The target was a cupin domain-containing protein from Paracoccaceae.

Target sequence: MDKPADAAPGASDPVTPGSGIVSRPAPERVVEGDPVFTTWEISEIPAATGFWSGTPGAHRMARDRRTWEQFLLLEGEIELTPEGGATVRHGAGAAVTIPAGFTGIWRTLSPVRKYDVTLAL

Starting nanobody (numbered sequentially along the chain): DVQLVESGGGLVQAGGSLRLSCAASGFTFSLYNMYWGRQAPGKGREWVSGILVRYDSLAYASSVKGRFTISRDNAKNTLYLQMNNLKPEDTALYYCVKDKRELGSVLSLSDDYAYWGQGTQVTVSS

In silico complex, binder last:
Amino acid sequence: MDKPADAAPGASDPVTPGSGIVSRPAPERVVEGDPVFTTWEISEIPAATGFWSGTPGAHRMARDRRTWEQFLLLEGEIELTPEGGATVRHGAGAAVTIPAGFTGIWRTLSPVRKYDVTLAL
Amino acid sequence: DVQLVESGGGLVQAGGSLRLSCAASGFTFSLYNMYWGRQAPGKGREWVSGILVRYDSLAYASSVKGRFTISRDNAKNTLYLQMNNLKPEDTALYYCVKDKRELGSVLSLSDDYAYWGQGTQVTVSS
């Protein structure tokens, strides 16, 4: 479904299907580099689904205790380091669950694209 | 009930700064995208900046990027917009906007998808 005529913009200006929304983590959450996100919405009911891409860099994650995500990594490599835990590396083809309330560091090692499903529990 | 109360508008000279605040209540603040929108005289509503909660990230319209900074304080349920280097074309009624969708990944300004506050006037004189 296309966004309404007054649909929200990306980092350059609102664009209907194909361009996505460009965003960045808040500066205080940046660990390394200048990670830039682009997101494309597919659906919001019964779950928020879509594509996300990220450029190399690292940022802190602190997911709400009601927020659960599962994603399929379509391109690129990442590392996830749970707070207090060991770093796990994932490449294209991996299906990964980000449990509700996850805290840790997401590191994008090369340009990444993923399909994800997010639920508010 | 959802409540969005904007403040911090006013009259300012070009090149000046203002900080807008939006006190929010009636919902779990951390689960909804929050935006600033604006409407200049005789023009339609325009998205200015947003916090995307799904990835905890910030987005800006190209016309304000580098001049405006959005932020929030989840402990105070307050959204902020720091506006620097203001220009006459920034003159508008500025609105705090709540996405109706939990964990939305795309911003939308339509009344079907967004709840708008009452607005605070920003007037930038030359």
């Amino acid at each position: 479904m296309d966004k309404p005529a007054d649909a929200a913009p990306g980092a350059s200006d609102p664009v209907t299907p194909g361009s996505g929304i460009v965003s960045r983590p808040a500066p205080e959450r940046v660990v390394e580099g200048d990670p830039v996100f682009t997101t494309w919405e597919i659906s919001e009911i019964p779950a928020a689904t879509g594509f996300w891409s990220g450029t190399p860099g690292a940022h802190r994650m602190a997911r709400d205790r009601r927020t659960w995500e599962q994603f399929l990594l379509l391109e690129g490599e990442i590392e996830l380091t749970p707070e207090g835990g060991a770093t796990v590396r994932h490449g294209a083809g991996a299906a990964v669950t980000i449990p509700a309330g996850f805290t840790g560091i997401w590191r994008t090692l090369s340009p990444v694209r993923k399909y994800d499903v997010t639920l508010a529990l | 009930d959802v409540q969005l109360v904007e403040s911090g508008g006013g009259l300012v000279q070009a090149g000046g700064s203002l900080r807008l605040s939006c006190a929010a209540s009636g919902f779990t603040f951390s689960l909804y995208n929050m935006y600033w929108g604006r409407q200049a005289p005789g023009k339609g509503r325009e998205w200015v900046s947003g916090i995307l909660v799904r990835y905890d990230s910030l987005a800006y319209a190209s016309s304000v990027k580098g001049r405006f900074t959005i932020s929030r304080d989840n402990a105070k349920n307050t959204l902020y917009l720091q506006m620097n280097n203001l220009k006459p074309e920034d003159t508008a009624l500025y609105y705090c906007v709540k996405d109706k969708r939990e964990l939305g990944s795309v911003l939308s300004l339509s009344d079907d998808y967004a709840y708008w506050g009452q607005g605070t006037q920003v007037t930038v004189s030359s």

All structures and binding effects described here came from computation, not from experiment.

## Candidate 1

G104S with V106S appeared beneficial to predicted binding. In the binder's CDR3, G104 had only grazed target E44, while V106 had rested against target E41. Both serines hydrogen-bonded to these glutamates, and binder S105 also engaged E41. Small hydroxyl donors probably suited this acidic patch. This became the working design.

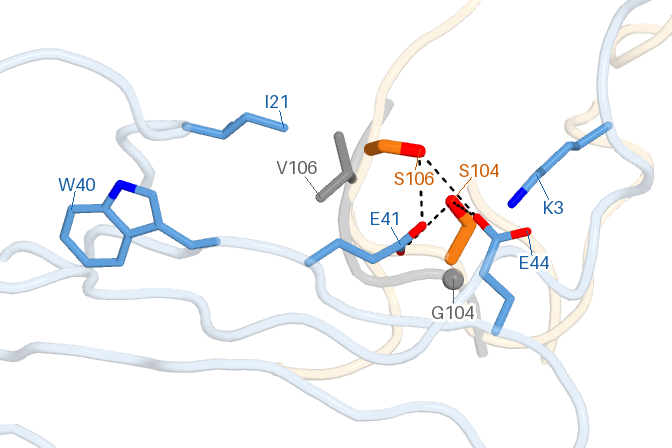
G104S and V106S near target E41 and E44, with old side chains gray, new ones orange and target residues blue. Each close-up shows one of several predicted models, with close polar atoms joined by dashes; the text counts only contacts that most of the models share.

## Candidate 2

Following L103T and S104H, the modeled complex showed impaired binding. The shorter, polar threonine gave up leucine's packing on target A120. Histidine leaned on target E44 but lacked serine's hydrogen bonds to E41 and E44. Either loss could have mattered, and neither swap was kept.

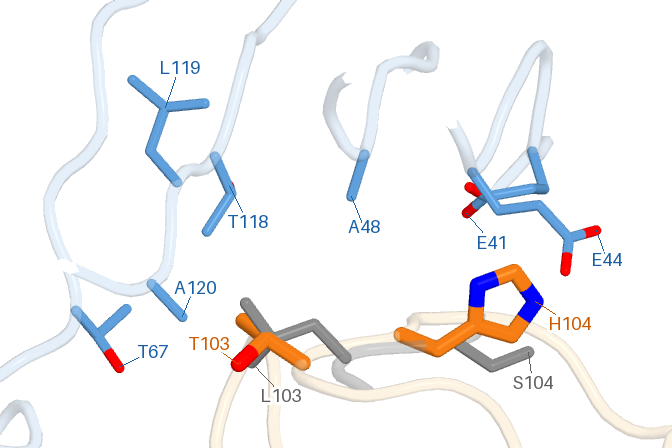
L103T and S104H with target E41, E44, T118 and A120.

## Candidate 3

In this model, R54K, D56E, R101L and S105R appeared to leave the binder much worse at binding. In CDR2, lysine traded R54's salt bridge with target E41 for one with E69, close to the like-charged K114. Binder E56 kept the salt bridge to target R29, while L101 lost the one to E44. R105 paired with target D116 but dropped serine's hydrogen bonds to E41. The new charge pairs may not have repaid the disruption around E41.

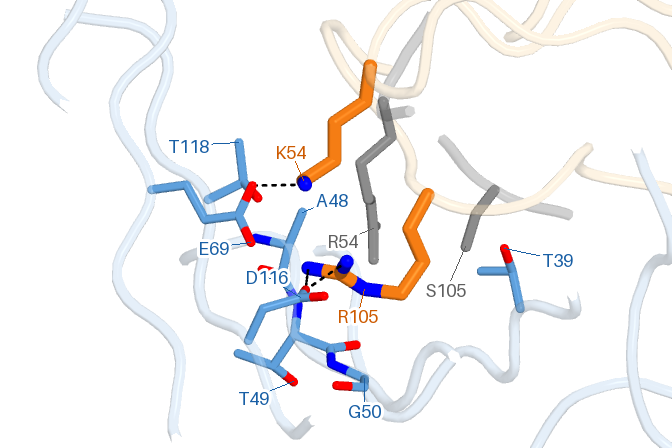
R54K and S105R with target A48, T49, E69 and D116.

## Candidate 4

Versus the working design, the variant with T28D, K100L, R101Y and Y113L was predicted to be the stronger binder. In CDR1, T28 had hardly reached target R66, whereas aspartate formed a salt bridge with it. Tyrosine at 101 gave up arginine's salt bridge to target E44 but laid its ring against E44 and the hydrophobic I45. Positions 100 and 113 had no lasting target contact before or after. The new charge pair and broader packing were plausible contributors, and all four swaps were carried forward.

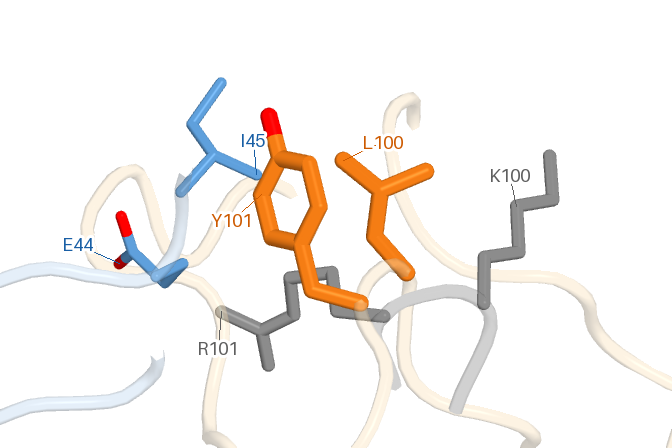
R101Y and K100L with target E44 and I45.

## Candidate 5

The modeled complex suggested that L52I, D56E, D99S and L107F tightened binding. Binder D56 had engaged only target R29. The longer glutamate bridged both R29 and R63, packed along M61 to R63, and hydrogen-bonded to the backbone of A62 and R63. F107 settled against target I21, where leucine had merely brushed E41. Position 52 stayed marginal and 99 stayed out of contact. Extra reach at 56 and hydrophobic packing at 107 probably helped, and this became the working design.

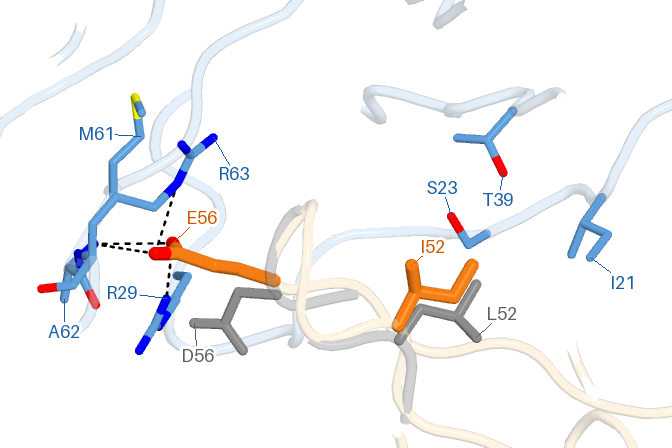
D56E and L52I with target I21, R29, A62 and R63.

## Candidate 6

D28V, R54D, S104D and F107L appeared severely detrimental to predicted binding. No reliable complex emerged, so only the old contacts offered clues. Valine could not replace D28's salt bridge to target R66, and leucine removed the ring that had met target I21. Aspartates at 54 and 104 put negative charge where the binder had engaged target E41, which probably caused repulsion.

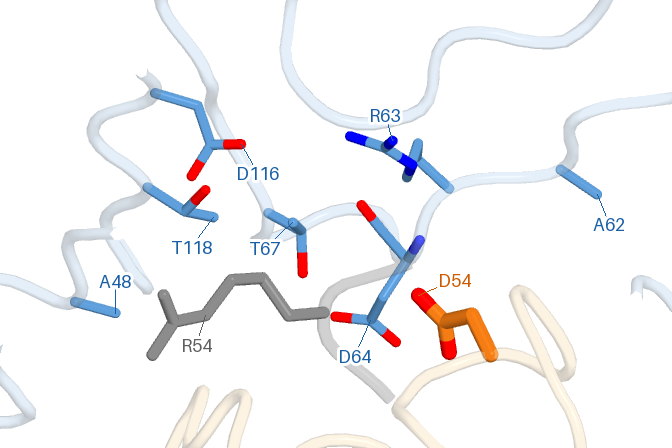
R54D laid onto the working design's pose, with target A48, D116 and T118.

## Candidate 7

With Y55R, Y101H, L103P and S108N, the modeled complex showed weaker binding. Binder Y55 had packed on target T39, W52 and D116 while hydrogen-bonding to D116. Arginine made a salt bridge to D116 but came near the positive K114, which may have offset it. H101 and P103 kept their predecessors' packing partners, and N108 hardly met the target. The working design stayed unchanged.

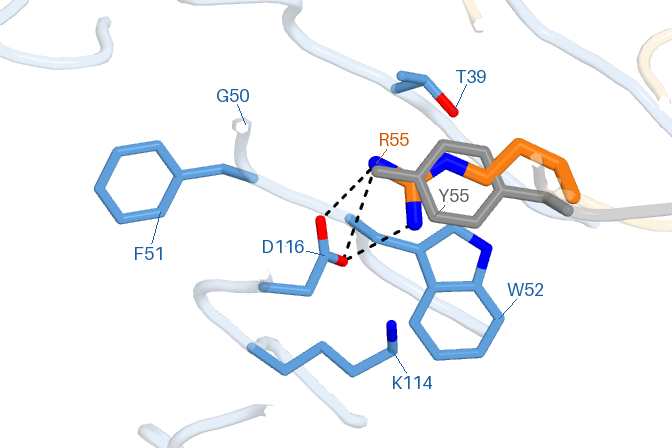
Y55R with target T39, W52, K114 and D116.

## Candidate 8

In this model, E56Q, S57H, L103M and L113D left the binder far worse at binding. Neutral glutamine still hydrogen-bonded to target R29 but lost the salt bridges to R29 and R63. Histidine at 57 packed on target R24 and F37 without serine's hydrogen bond to S23. M103 packed much as leucine had, and D113 lay clear of the target. The polar losses in CDR2 seemed the likeliest cause.

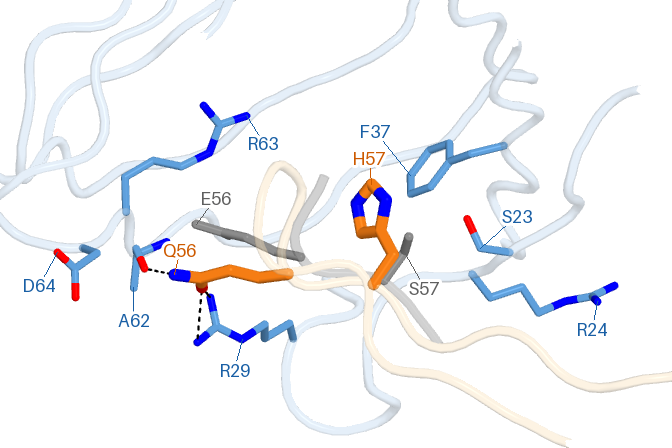
E56Q and S57H with target S23, R29, F37 and R63.

## Candidate 9

Against the working design, the variant with E56D, Y101R, S104G and S105N was predicted to be the weaker binder. Three swaps restored starting residues. Binder D56 reached target R29 but not R63, R101 touched I45 without regaining its E44 salt bridge, and G104 made no stable contact. N105 rested on target E41 without serine's hydrogen bonds. The result fitted a preference for length at 56 and hydroxyls in CDR3.

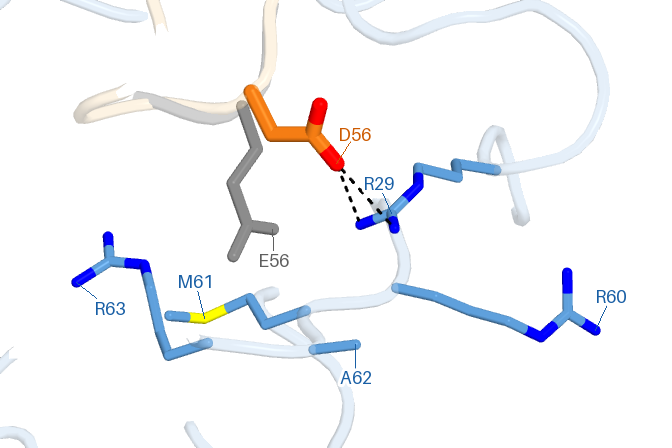
E56D with target R29, A62 and R63.

## Candidate 10

The modeled complex suggested that L31N, Y55W, L103I and S108T loosened binding. Asparagine lost most of L31's packing on target D64 and R66, and the neighboring binder residues D28 and S30 lost their bonds there too. Tryptophan packed more widely than Y55 but hydrogen-bonded to target T39 instead of D116. I103 retained leucine's partners, and T108 made no contact. The wider packing apparently did not compensate for the losses.

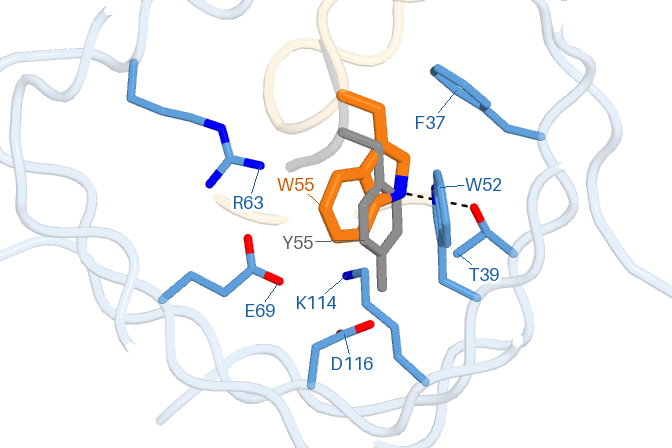
Y55W with target F37, T39, W52 and D116.

## Candidate 11

D28E, S30M, I52L and S105N appeared detrimental to predicted binding. Binder E28 preserved the salt bridge to target R66, and position 52 remained peripheral. Methionine replaced S30's hydrogen bond to target D64 with packing alone. N105 kept the backbone hydrogen bond to target E41 but lost the side-chain one. Losing these serine hydroxyls may have been the cost.

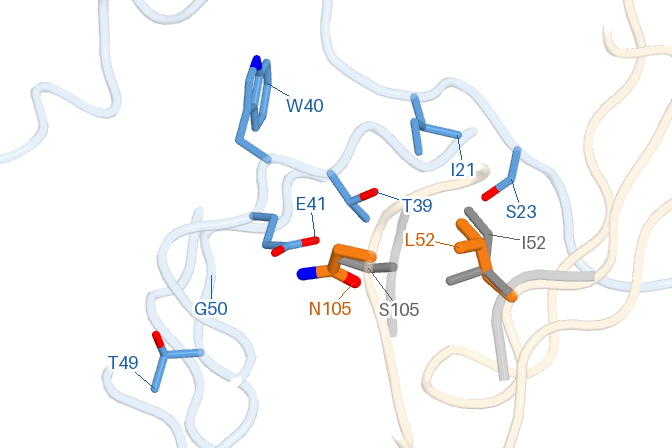
S105N and I52L with target I21, S23, T39 and E41.

## Candidate 12

Following S30E, Y55F, E56P and L58Q, predicted binding was greatly impaired, and the model could not place the binder with confidence. Glutamate at 30 probably faced the like-charged target D64. Phenylalanine lacked Y55's hydroxyl for target D116, proline removed the charge that had paired with R29 and R63, and glutamine made the residue resting on target A26 polar.

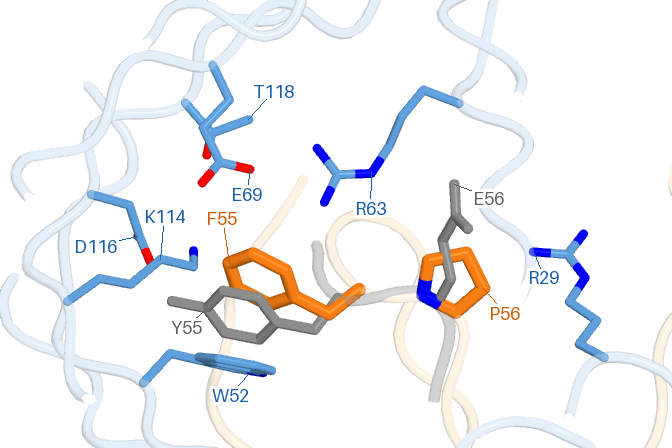
Y55F and E56P overlaid on the working design's pose, with target R29, W52, R63 and D116.

## Candidate 13

In this model, L58I, S104A, D112N and L113I left the binder much worse at binding. Isoleucine kept L58's backbone pairing with target R24 and its packing on A26. Positions 112 and 113 lost only glancing contact with target K3. Alanine could not make S104's hydrogen bonds to target E41 and E44, and binder R54 and S105 also lost bonds to E41. That weakened network was the clearest suspect, although the contacts did not fully explain so large a drop.

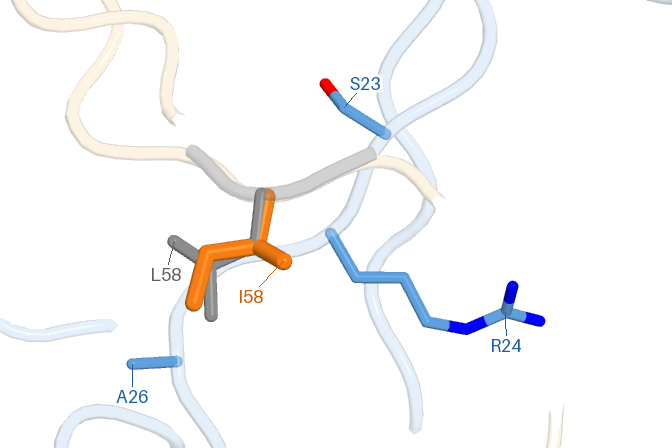
L58I with target S23, R24 and A26.

## Candidate 14

The variant with L31I, L58P, L103E and S105D was predicted to bind far more weakly than the working design, and had no dependable binding pose. Proline lacks a backbone NH and may have broken position 58's pairing with target R24. E103 put charge where leucine had packed on target T118 to A120, and D105 probably repelled target E41. Isoleucine was a milder change to L31, which had rested on target D64 and R66.

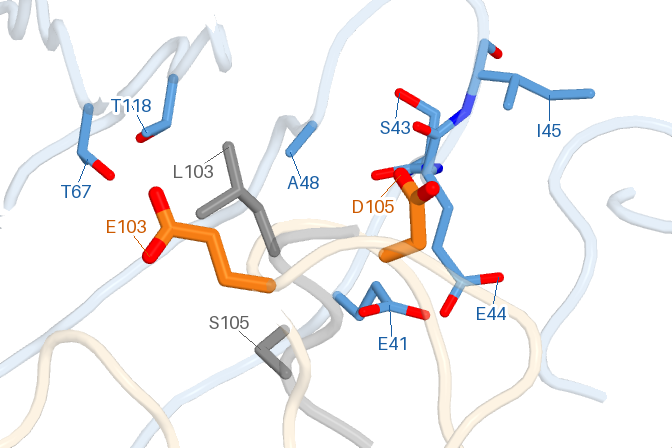
L103E and S105D superimposed on the working design's pose, with target E41, E44 and T118.

## Candidate 15

The modeled complex suggested that R54E, Y55R, A59V and S104W loosened binding substantially. At 54, the salt bridge to target E41 became a like-charge encounter. Binder R55 again paired with target D116 beside K114, and V59 lost alanine's packing on target S23. W104 bonded to target E44 but not E41, and binder S105 and S106 also lost bonds to E41. Charge reversal and added bulk probably disrupted this acidic site.

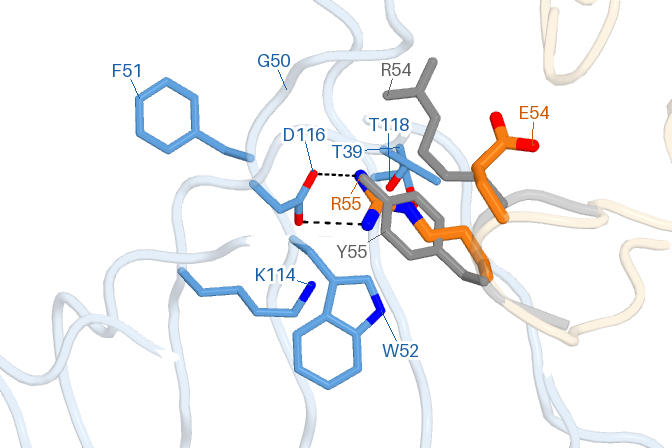
R54E and Y55R with target W52, K114, D116 and T118.

## Candidate 16

S57G, L100G, S105T and L113T appeared to harm predicted binding. Glycine at 57 gave up the hydrogen bond to target S23 and the packing on F37. T105 kept its backbone bond to target E41, but its hydroxyl did not reproduce serine's, perhaps because of the added methyl. Positions 100 and 113 lost only faint contact with target K3.

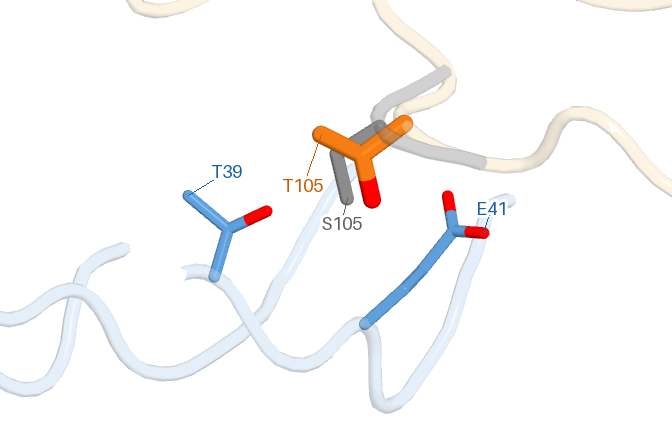
S105T with target T39 and E41.

## Candidate 17

After R54Y, E56M, S57K and L103Y, predicted binding fell sharply, with no trustworthy complex to inspect. Tyrosine and methionine removed the charges that had paired binder 54 with target E41 and binder 56 with target R29 and R63. Lysine and tyrosine also added bulk where S57 had met target S23 and L103 had met T118 to A120, possibly crowding both sites.

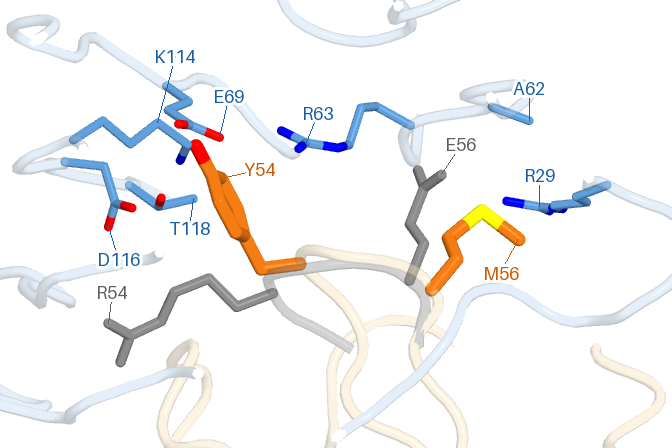
R54Y and E56M placed on the working design's pose, with target R29, R63, D116 and T118.

## What the predictions favored

Candidate 5 was the best design overall, with a confidently modeled interface and much better predicted binding than the start. It carried T28D, L52I, D56E, D99S, K100L, R101Y, G104S, V106S, L107F and Y113L.

Final sequence: DVQLVESGGGLVQAGGSLRLSCAASGFDFSLYNMYWGRQAPGKGREWVSGIIVRYESLAYASSVKGRFTISRDNAKNTLYLQMNNLKPEDTALYYCVKSLYELSSSFSLSDDLAYWGQGTQVTVSS

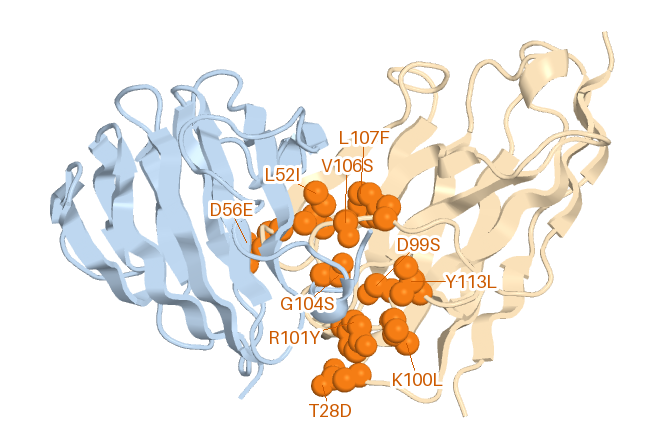
The final complex, with the target pale blue, the binder pale orange and side chains changed from the start as orange spheres.

No swap was tried alone, so preferences at single positions remained inferences. Around target E41 and E44, the predictions favored arginine at binder 54 and serines at 104 to 106. The target's arginines suited acidic partners: glutamate at 56 for R29 and R63, and D28 and E102 for R66.

Elsewhere, the favored binder had Y55 to pack on target W52 and bond to D116, serines at 30 and 57 for target D64 and S23, and an intact backbone pairing between L58 and target R24. Hydrophobic or aromatic side chains at 31, 101, 103 and 107 covered target D64 and R66, I45, T118 to A120, and I21, respectively.

The predictions argued against acidic residues facing target E41, E44 or D64, arginine beside target K114, loss of charge at binder 54 or 56, proline at 56 or 58, and replacing the serines at 104 and 105 with either smaller or bulkier residues.